The target is small ribosomal subunit protein bS6, from unclassified Spirochaetota.

Target sequence: MRAYEAVLIFRPEGDLLAGGREFVKTLFSGGGCKVLKEEDMGDRLLAYAVKKSKRGFYVFYELEAEPESIHAMDKALKLRNEILKYLFIRKEE

Starting minibinder: MKFKITIEPADDGDMYEVDIEALDDKGEIYGAMYFETPESELPKIDFDKLDLSSFKAALKAAKEALEEELQ

Folding the sequences together gives this model.
């Protein structure tokens, strides 16, 4: 188990946002991740359009996860239309 | 630290999908980053200078510069 910080950026349109958040919730749970913190950072303008969306909904997470789970989540997340961008980084302790 | 970089054409015009995994000396995932970027931005990525501080800077920017994401 390693501590990670993450920012995930969802498409902000109602059904896509709800679907994306549900997918991520299921993905983290199924990957054995422990969500220590989840903070909505809000709808924000992007520097340029991604998947024809000029805005994204940002959510910050603190997680405990196995490194192998991070790799698996990366492979799953990049296939989802609901997710515009994401970043995971291991916390230094 | 090792970086694994995958760049593929995206479905939306002249955009590319960039996936970057950072691995520590034991081969464990230190970080992962995924984003789409315009073709014009691809030559600006300096793969020889990727390092841990680049990942930390990206996280910091995502958390802080969002209130005034101008530069």
């Amino acid at each position: 188990m390693r501590a990670y910080e993450a920012v995930l950026i969802f498409r902000p349109e109602g059904d896509l946002l709800a679907g994306g958040r549900e997918f991520v919730k299921t993905l983290f749970s199924g990957g054995g991740c422990k969500v220590l913190k989840e903070e909505d950072m809000g709808d924000r303008l992007l520097a340029y359009a991604v998947k024809k969306s000029k805005r994204g909904f940002y959510v910050f997470y603190e997680l405990e996860a196995e490194p192998e789970s991070i790799h698996a989540m990366d492979k799953a997340l990049k296939l989802r239309n609901e997710i515009l961008k994401y970043l995971f980084i291991r916390k230094e302790e | 630290m090792k970086f694994k970089i995958t760049i593929e054409p995206a479905d939306d015009g002249d955009m590319y999908e960039v996936d970057i995994e950072a691995l520590d000396d034991k081969g464990e995932i230190y970080g992962a980053m995924y984003f789409e970027t315009p073709e014009s931005e691809l030559p600006k990525i300096d793969f020889d200078k990727l390092d841990l501080s680049s990942f930390k800077a990206a996280l910091k920017a995502a958390k802080e510069a969002l209130e005034e994401e101008l530069q």

Every structure and outcome here comes from computation, and none has been measured in the laboratory.

What happens when the binder has glutamate in place of Asp24, methionine in place of Lys56 and tyrosine in place of Lys63? Predicted affinity is essentially unchanged, so the starting design remains the baseline. Glu24 preserves the salt bridge to target Arg90. The replacements for the lysines still lie against target Ile89 and Phe60, but give up salt bridges to Glu92 and Glu5, which therefore seem dispensable.

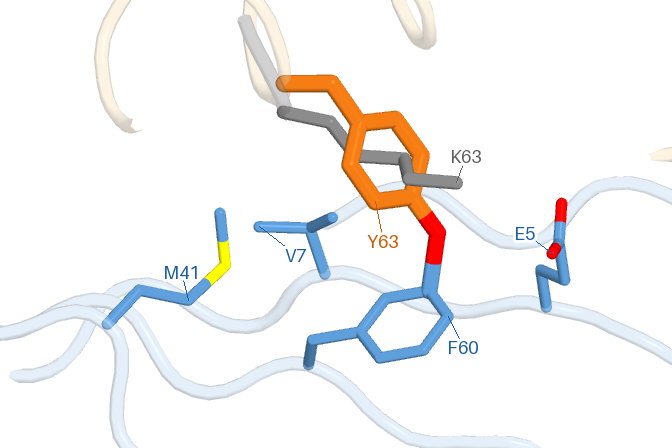
Tyrosine in place of Lys63 near target Glu5 and Phe60, with the old side chain gray, the new one orange and target residues blue. Each close-up shows one of several predicted models, with close polar atoms joined by dashes; the text counts only contacts that most of the models share.

How about methionine in place of Leu52 and valine in place of Lys63? Again, predicted affinity holds level. Binder position 52 has no stable contact either way, while Val63 keeps target Phe60 and loses the bridge to Glu5.

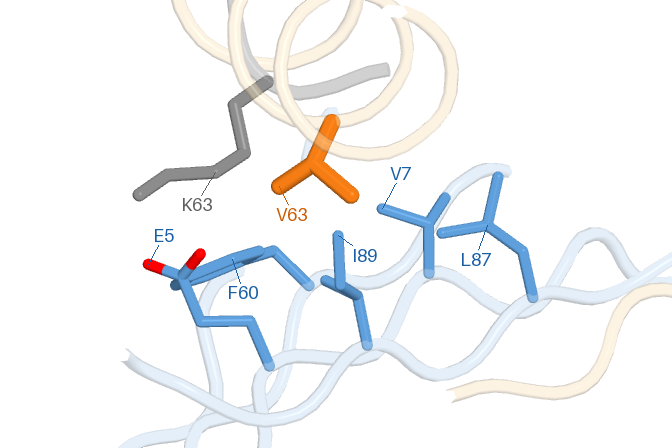
Valine in place of Lys63 near target Glu5 and Phe60, with the old binder superimposed on the new pose.

What does tryptophan in place of Tyr34 do? It leaves predicted affinity about the same. The binder's tyrosine rests on target Lys78 and Tyr86, and its backbone hydrogen-bonds to that of Tyr86. Tryptophan keeps all this and also reaches Leu84 and Lys85, with no evident benefit.

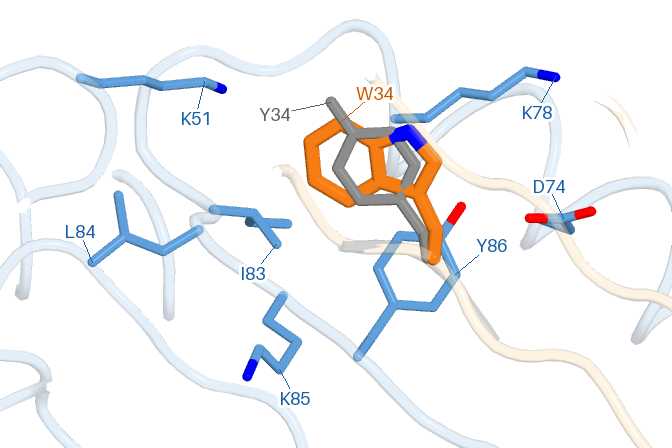
Tryptophan in place of Tyr34, with target Lys78, Leu84, Lys85 and Tyr86.

What of glutamate in place of Asp12, tyrosine in place of Glu28 and isoleucine in place of Leu52? This mutant matches the baseline in predicted affinity. Glu12 loses hold of target Lys51, and Tyr28 stays against Pro67 but forfeits salt bridges to Arg2 and Arg90. Ile52 picks up target Ile89 as the binder's Leu59 lets go of it.

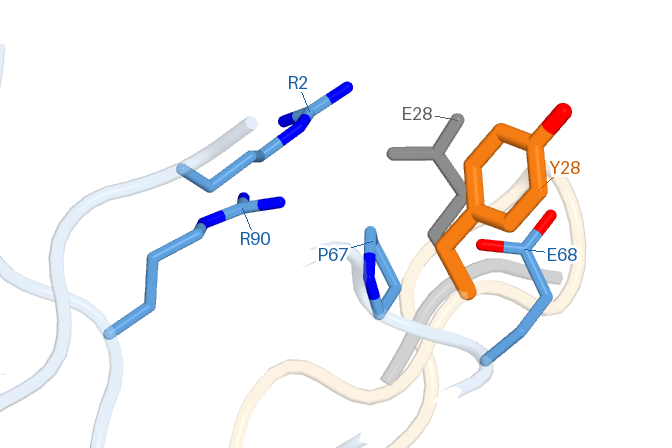
Tyrosine in place of Glu28, with target Arg2, Pro67 and Arg90.

How does the binder fare with valine in place of Tyr34 and lysine in place of Phe35? Predicted affinity is lower. Val34 retains the backbone bond to target Tyr86 but no longer reaches Lys78, and Lys35 sets a positive side chain against the target's positive Lys85. Either mutation could be responsible.

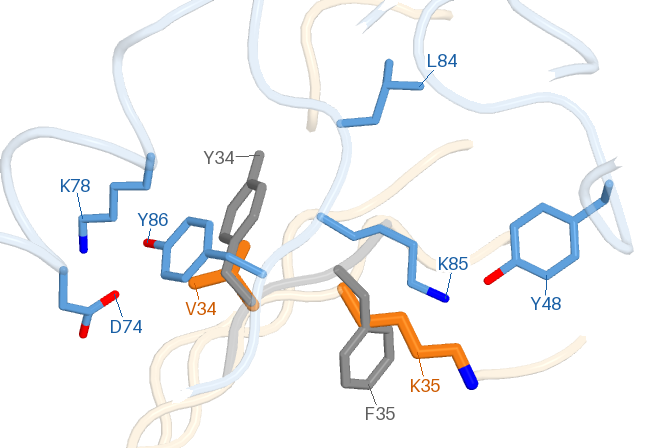
Valine in place of Tyr34 and lysine in place of Phe35, with target Lys78, Lys85 and Tyr86.

And with glutamate in place of Asp12, glutamine in place of Phe35 and alanine in place of Glu67? There is little change in predicted affinity. Glu12 shifts from target Lys51 to Lys52, Gln35 still meets Lys85, and binder position 67 has no lasting contact before or after. In this company, at least, position 35 can do without a ring.

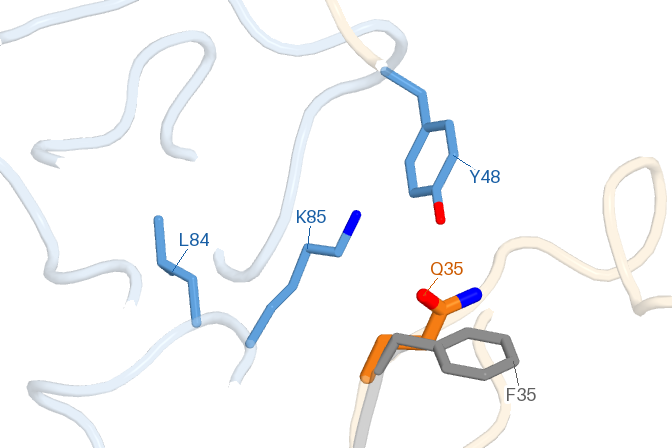
Glutamine in place of Phe35, with target Tyr48, Leu84 and Lys85.

What follows from isoleucine in place of Thr37 and aspartate in place of Glu67? Predicted affinity is higher, and this mutant becomes the baseline. The binder's threonine only grazes target Tyr48, whereas isoleucine settles against it, plausibly because a nonpolar side chain suits the aromatic ring. Asp67 forms no stable contact, and the binder's Leu66 leaves target Met41. The contacts point to Ile37, though the mutations are not tested apart.

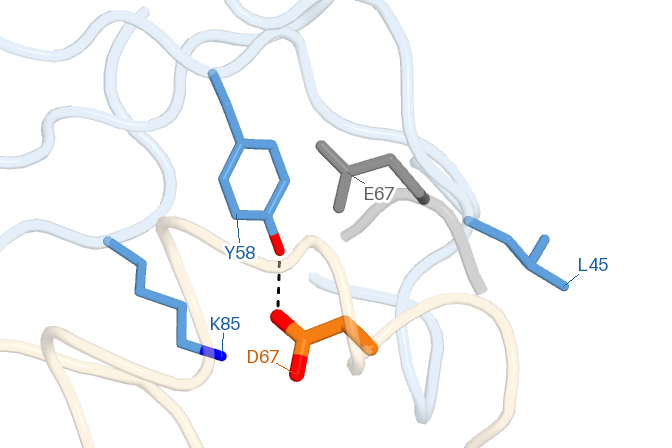
Aspartate in place of Glu67 near target Leu45, Tyr58 and Lys85, with the old binder superimposed on the new pose.

What comes of methionine in place of Leu59 and tyrosine in place of Leu70? Predicted affinity stays where it is. From the binder's second helix, Leu59 touches Glu5, Leu87 and Ile89 on the target's strands, and methionine extends this to Ala6 and Val7. Binder position 70 remains out of steady contact.

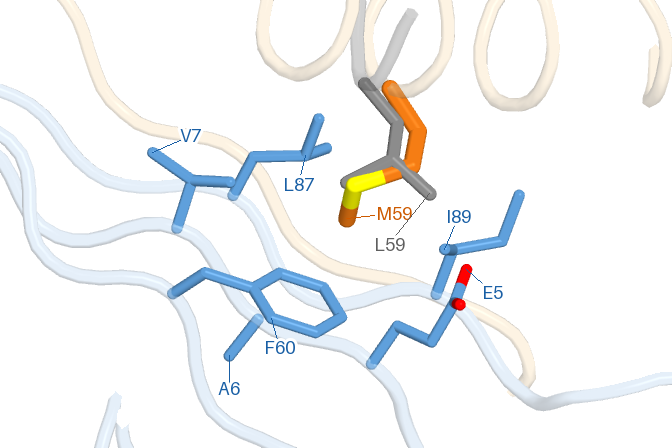
Methionine in place of Leu59, with target Glu5, Ala6, Val7, Leu87 and Ile89.

What about phenylalanine in place of Leu59? Predicted affinity is much higher, giving a new baseline. The ring keeps leucine's partners and adds target Ala6, Val7 and Phe88, while the binder's Ala62, Ala65 and Glu21 come to rest on target Leu87, Tyr58 and His71, respectively. Since methionine reaches most of the same residues without a gain, a broad, rigid ring probably fills this largely hydrophobic patch better than a flexible chain.

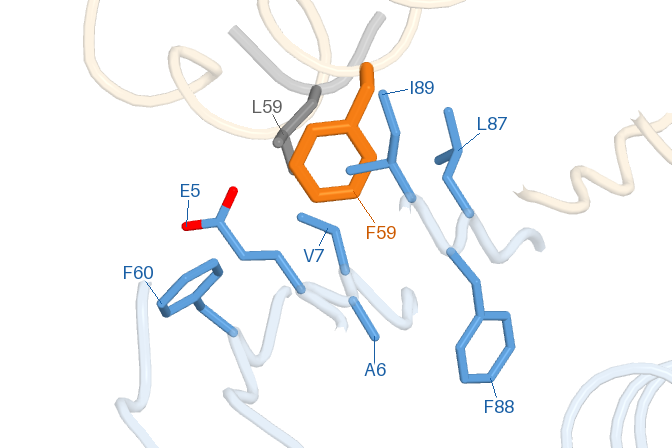
Phenylalanine in place of Leu59, with target Glu5, Ala6, Val7, Leu87, Phe88 and Ile89.

On this baseline, what is the effect of tryptophan in place of Tyr34? Predicted affinity scarcely moves. The larger ring again adds target Leu84 and Lys85, while the binder's Glu21 stops leaning on target His71.

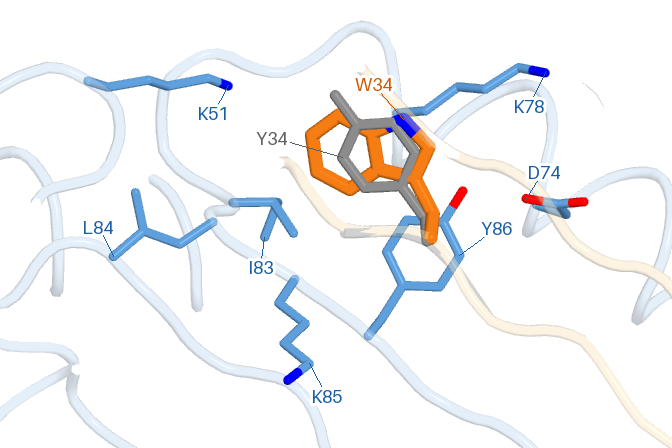
Tryptophan in place of Tyr34, beside target Lys78, Leu84, Lys85 and Tyr86.

What if the binder takes phenylalanine in place of Glu21, isoleucine in place of Asp24 and valine in place of Glu36? The mutant has lower predicted affinity. Phe21 removes a like charge beside target Asp74 but cannot hydrogen-bond to His71. Ile24 loses the salt bridge to Arg90, and Val36 keeps Val50 while losing Lys51 and a backbone hydrogen bond to Tyr48. Shedding these polar interactions together is a likely cause, though no single mutation can be blamed.

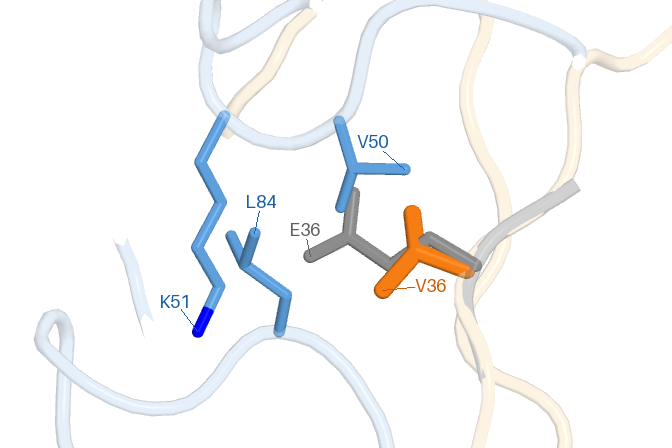
Valine in place of Glu36, with target Val50, Lys51 and Leu84.

Where does threonine in place of Phe35 lead? To lower predicted affinity. Threonine still touches target Lys85, but elsewhere the binder's Asp12 loses its hydrogen bond to target Lys51, and Glu21 and Ala65 ease away from target His71 and Tyr58. The short, branched side chain may seat the binder less well than phenylalanine or the longer glutamine.

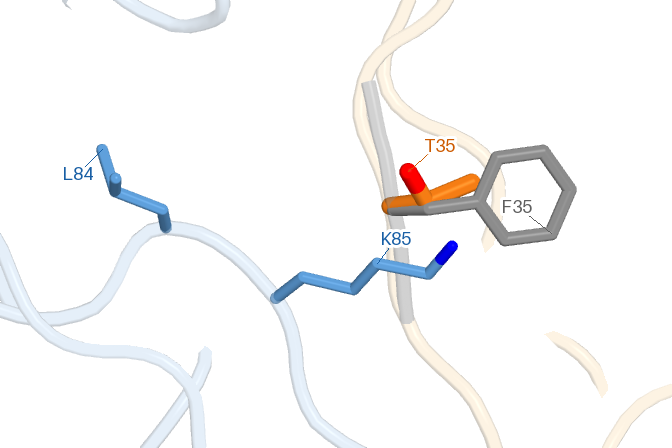
Threonine in place of Phe35, with target Leu84 and Lys85.

What results from methionine in place of Glu17, valine in place of Ala32 and glycine in place of Ala65? Predicted affinity is higher, and these mutations enter the baseline. Val32 keeps alanine's contact with target Asp74 and its backbone bond to Phe88, and now also nestles against Phe88. Met17 makes no stable contact, and Gly65 only brushes the target around Tyr58.

Elsewhere, the binder's Glu41 meets target Tyr48, Asp67 meets Leu46 and Glu69 forms a salt bridge with Lys85, while the binder's Asp19 loses its bridge to target Lys78. Valine's added bulk may help, and glycine may let its loop resettle, but the credit cannot be divided.

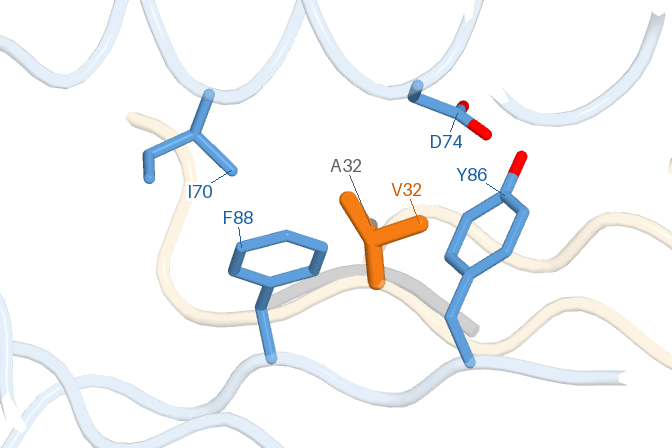
Valine in place of Ala32, with target Ile70, Asp74, Tyr86 and Phe88.

How do threonine in place of Ile29, tryptophan in place of Tyr34 and proline in place of Glu69 play out? Predicted affinity is about level with the baseline. Thr29 keeps target Tyr4, Pro67 and Ile70 but loses His71, and Trp34 spreads onto Leu84 and Lys85. Pro69 gives up both a hydrogen bond to target Tyr48 and the bridge to Lys85.

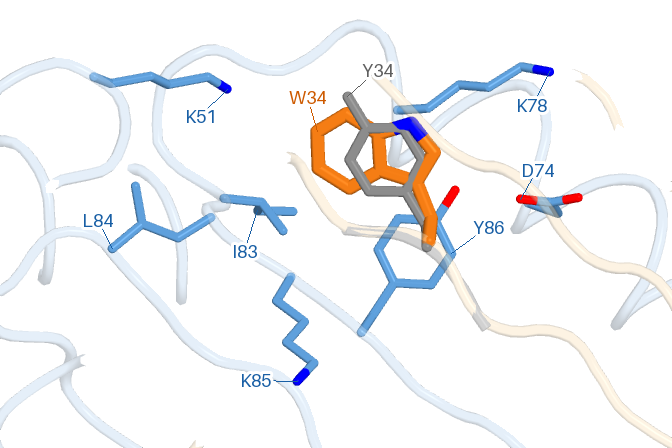
Tryptophan in place of Tyr34, among target Lys78, Leu84, Lys85 and Tyr86.

What does tryptophan in place of Tyr34 do by itself here? Predicted affinity is much the same. Its wider contacts return, as does the bridge from the binder's Asp19 to target Lys78, so the unchanged result with Thr29 and Pro69 probably does not reflect tryptophan masking a loss.

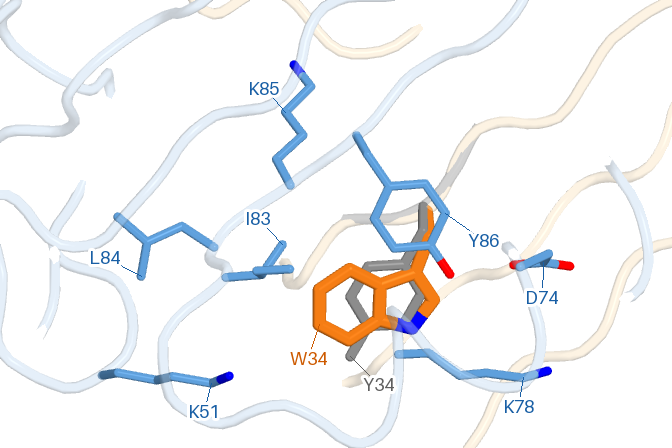
Tryptophan in place of Tyr34, next to target Lys78, Leu84, Lys85 and Tyr86.

And tyrosine in place of Phe35? Predicted affinity is lower. Both rings lie against target Lys85 and differ only by a hydroxyl, so the contacts do not explain the drop.

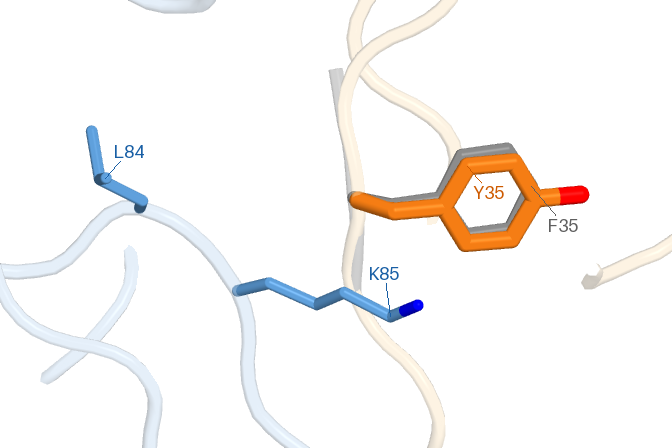
Tyrosine in place of Phe35, with target Leu84 and Lys85.

What happens with tryptophan in place of Tyr34, isoleucine in place of Leu66 and proline in place of Glu69? No real difference in predicted affinity appears. Trp34 again reaches target Leu84 and Lys85, Ile66 skims Tyr58 as leucine does, and Pro69 drops its links to Tyr48 and Lys85, which appear to matter little.

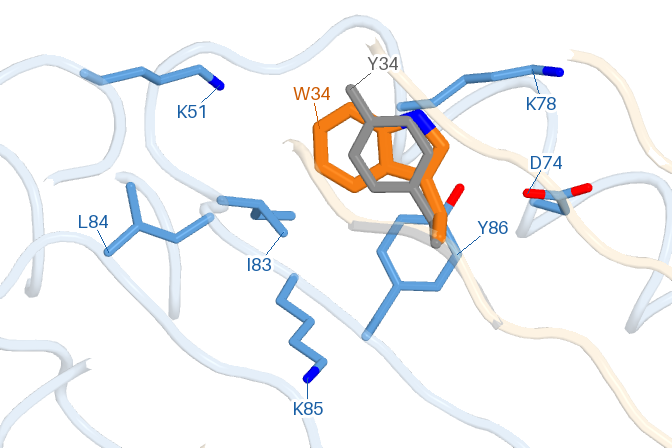
Tryptophan in place of Tyr34, near target Lys78, Leu84, Lys85 and Tyr86.

The best design overall carries Met17, Val32, Ile37, Phe59, Gly65 and Asp67. Its modelled interface is confident, and its predicted affinity is much higher than the starting design's.

Final sequence: MKFKITIEPADDGDMYMVDIEALDDKGEIYGVMYFEIPESELPKIDFDKLDLSSFKAAFKAAKEGLDEELQ

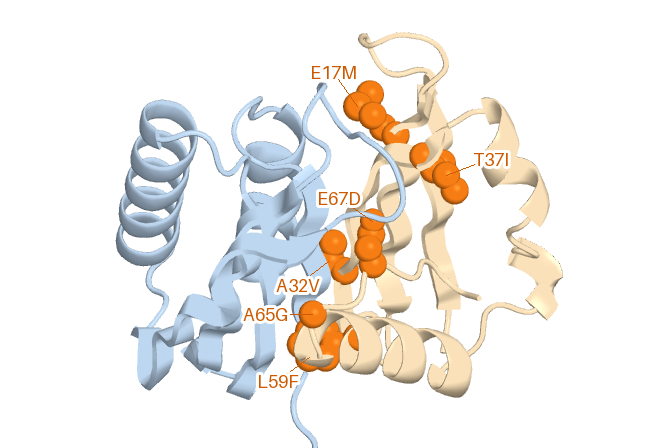
The final complex, with the target pale blue, the binder pale orange and side chains that differ from the start as orange spheres.

What, then, does this target want? The predictions favor a binder strand whose positions 30, 32 and 34 pair through the backbone with target Arg90, Phe88 and Tyr86, beside a helix that lays phenylalanine from position 59 across target Val7, Leu87 and Ile89. That ring is the only gain traced to a single mutation. Branched hydrophobic side chains at binder positions 32 and 37, facing target Phe88 and Tyr48, are favored too, though each arrives with other changes.

At binder position 34, tyrosine and tryptophan serve equally in the models. At 35, phenylalanine is the safest choice, with glutamine tolerated in one combination. The predictions argue against threonine or tyrosine at 35, against combining Val34 with Lys35, and against making the acidic positions 21, 24 and 36 all hydrophobic at once. The salt bridges from binder positions 28, 56, 63 and 69 look more negotiable, and touching more of the target does not by itself raise predicted affinity.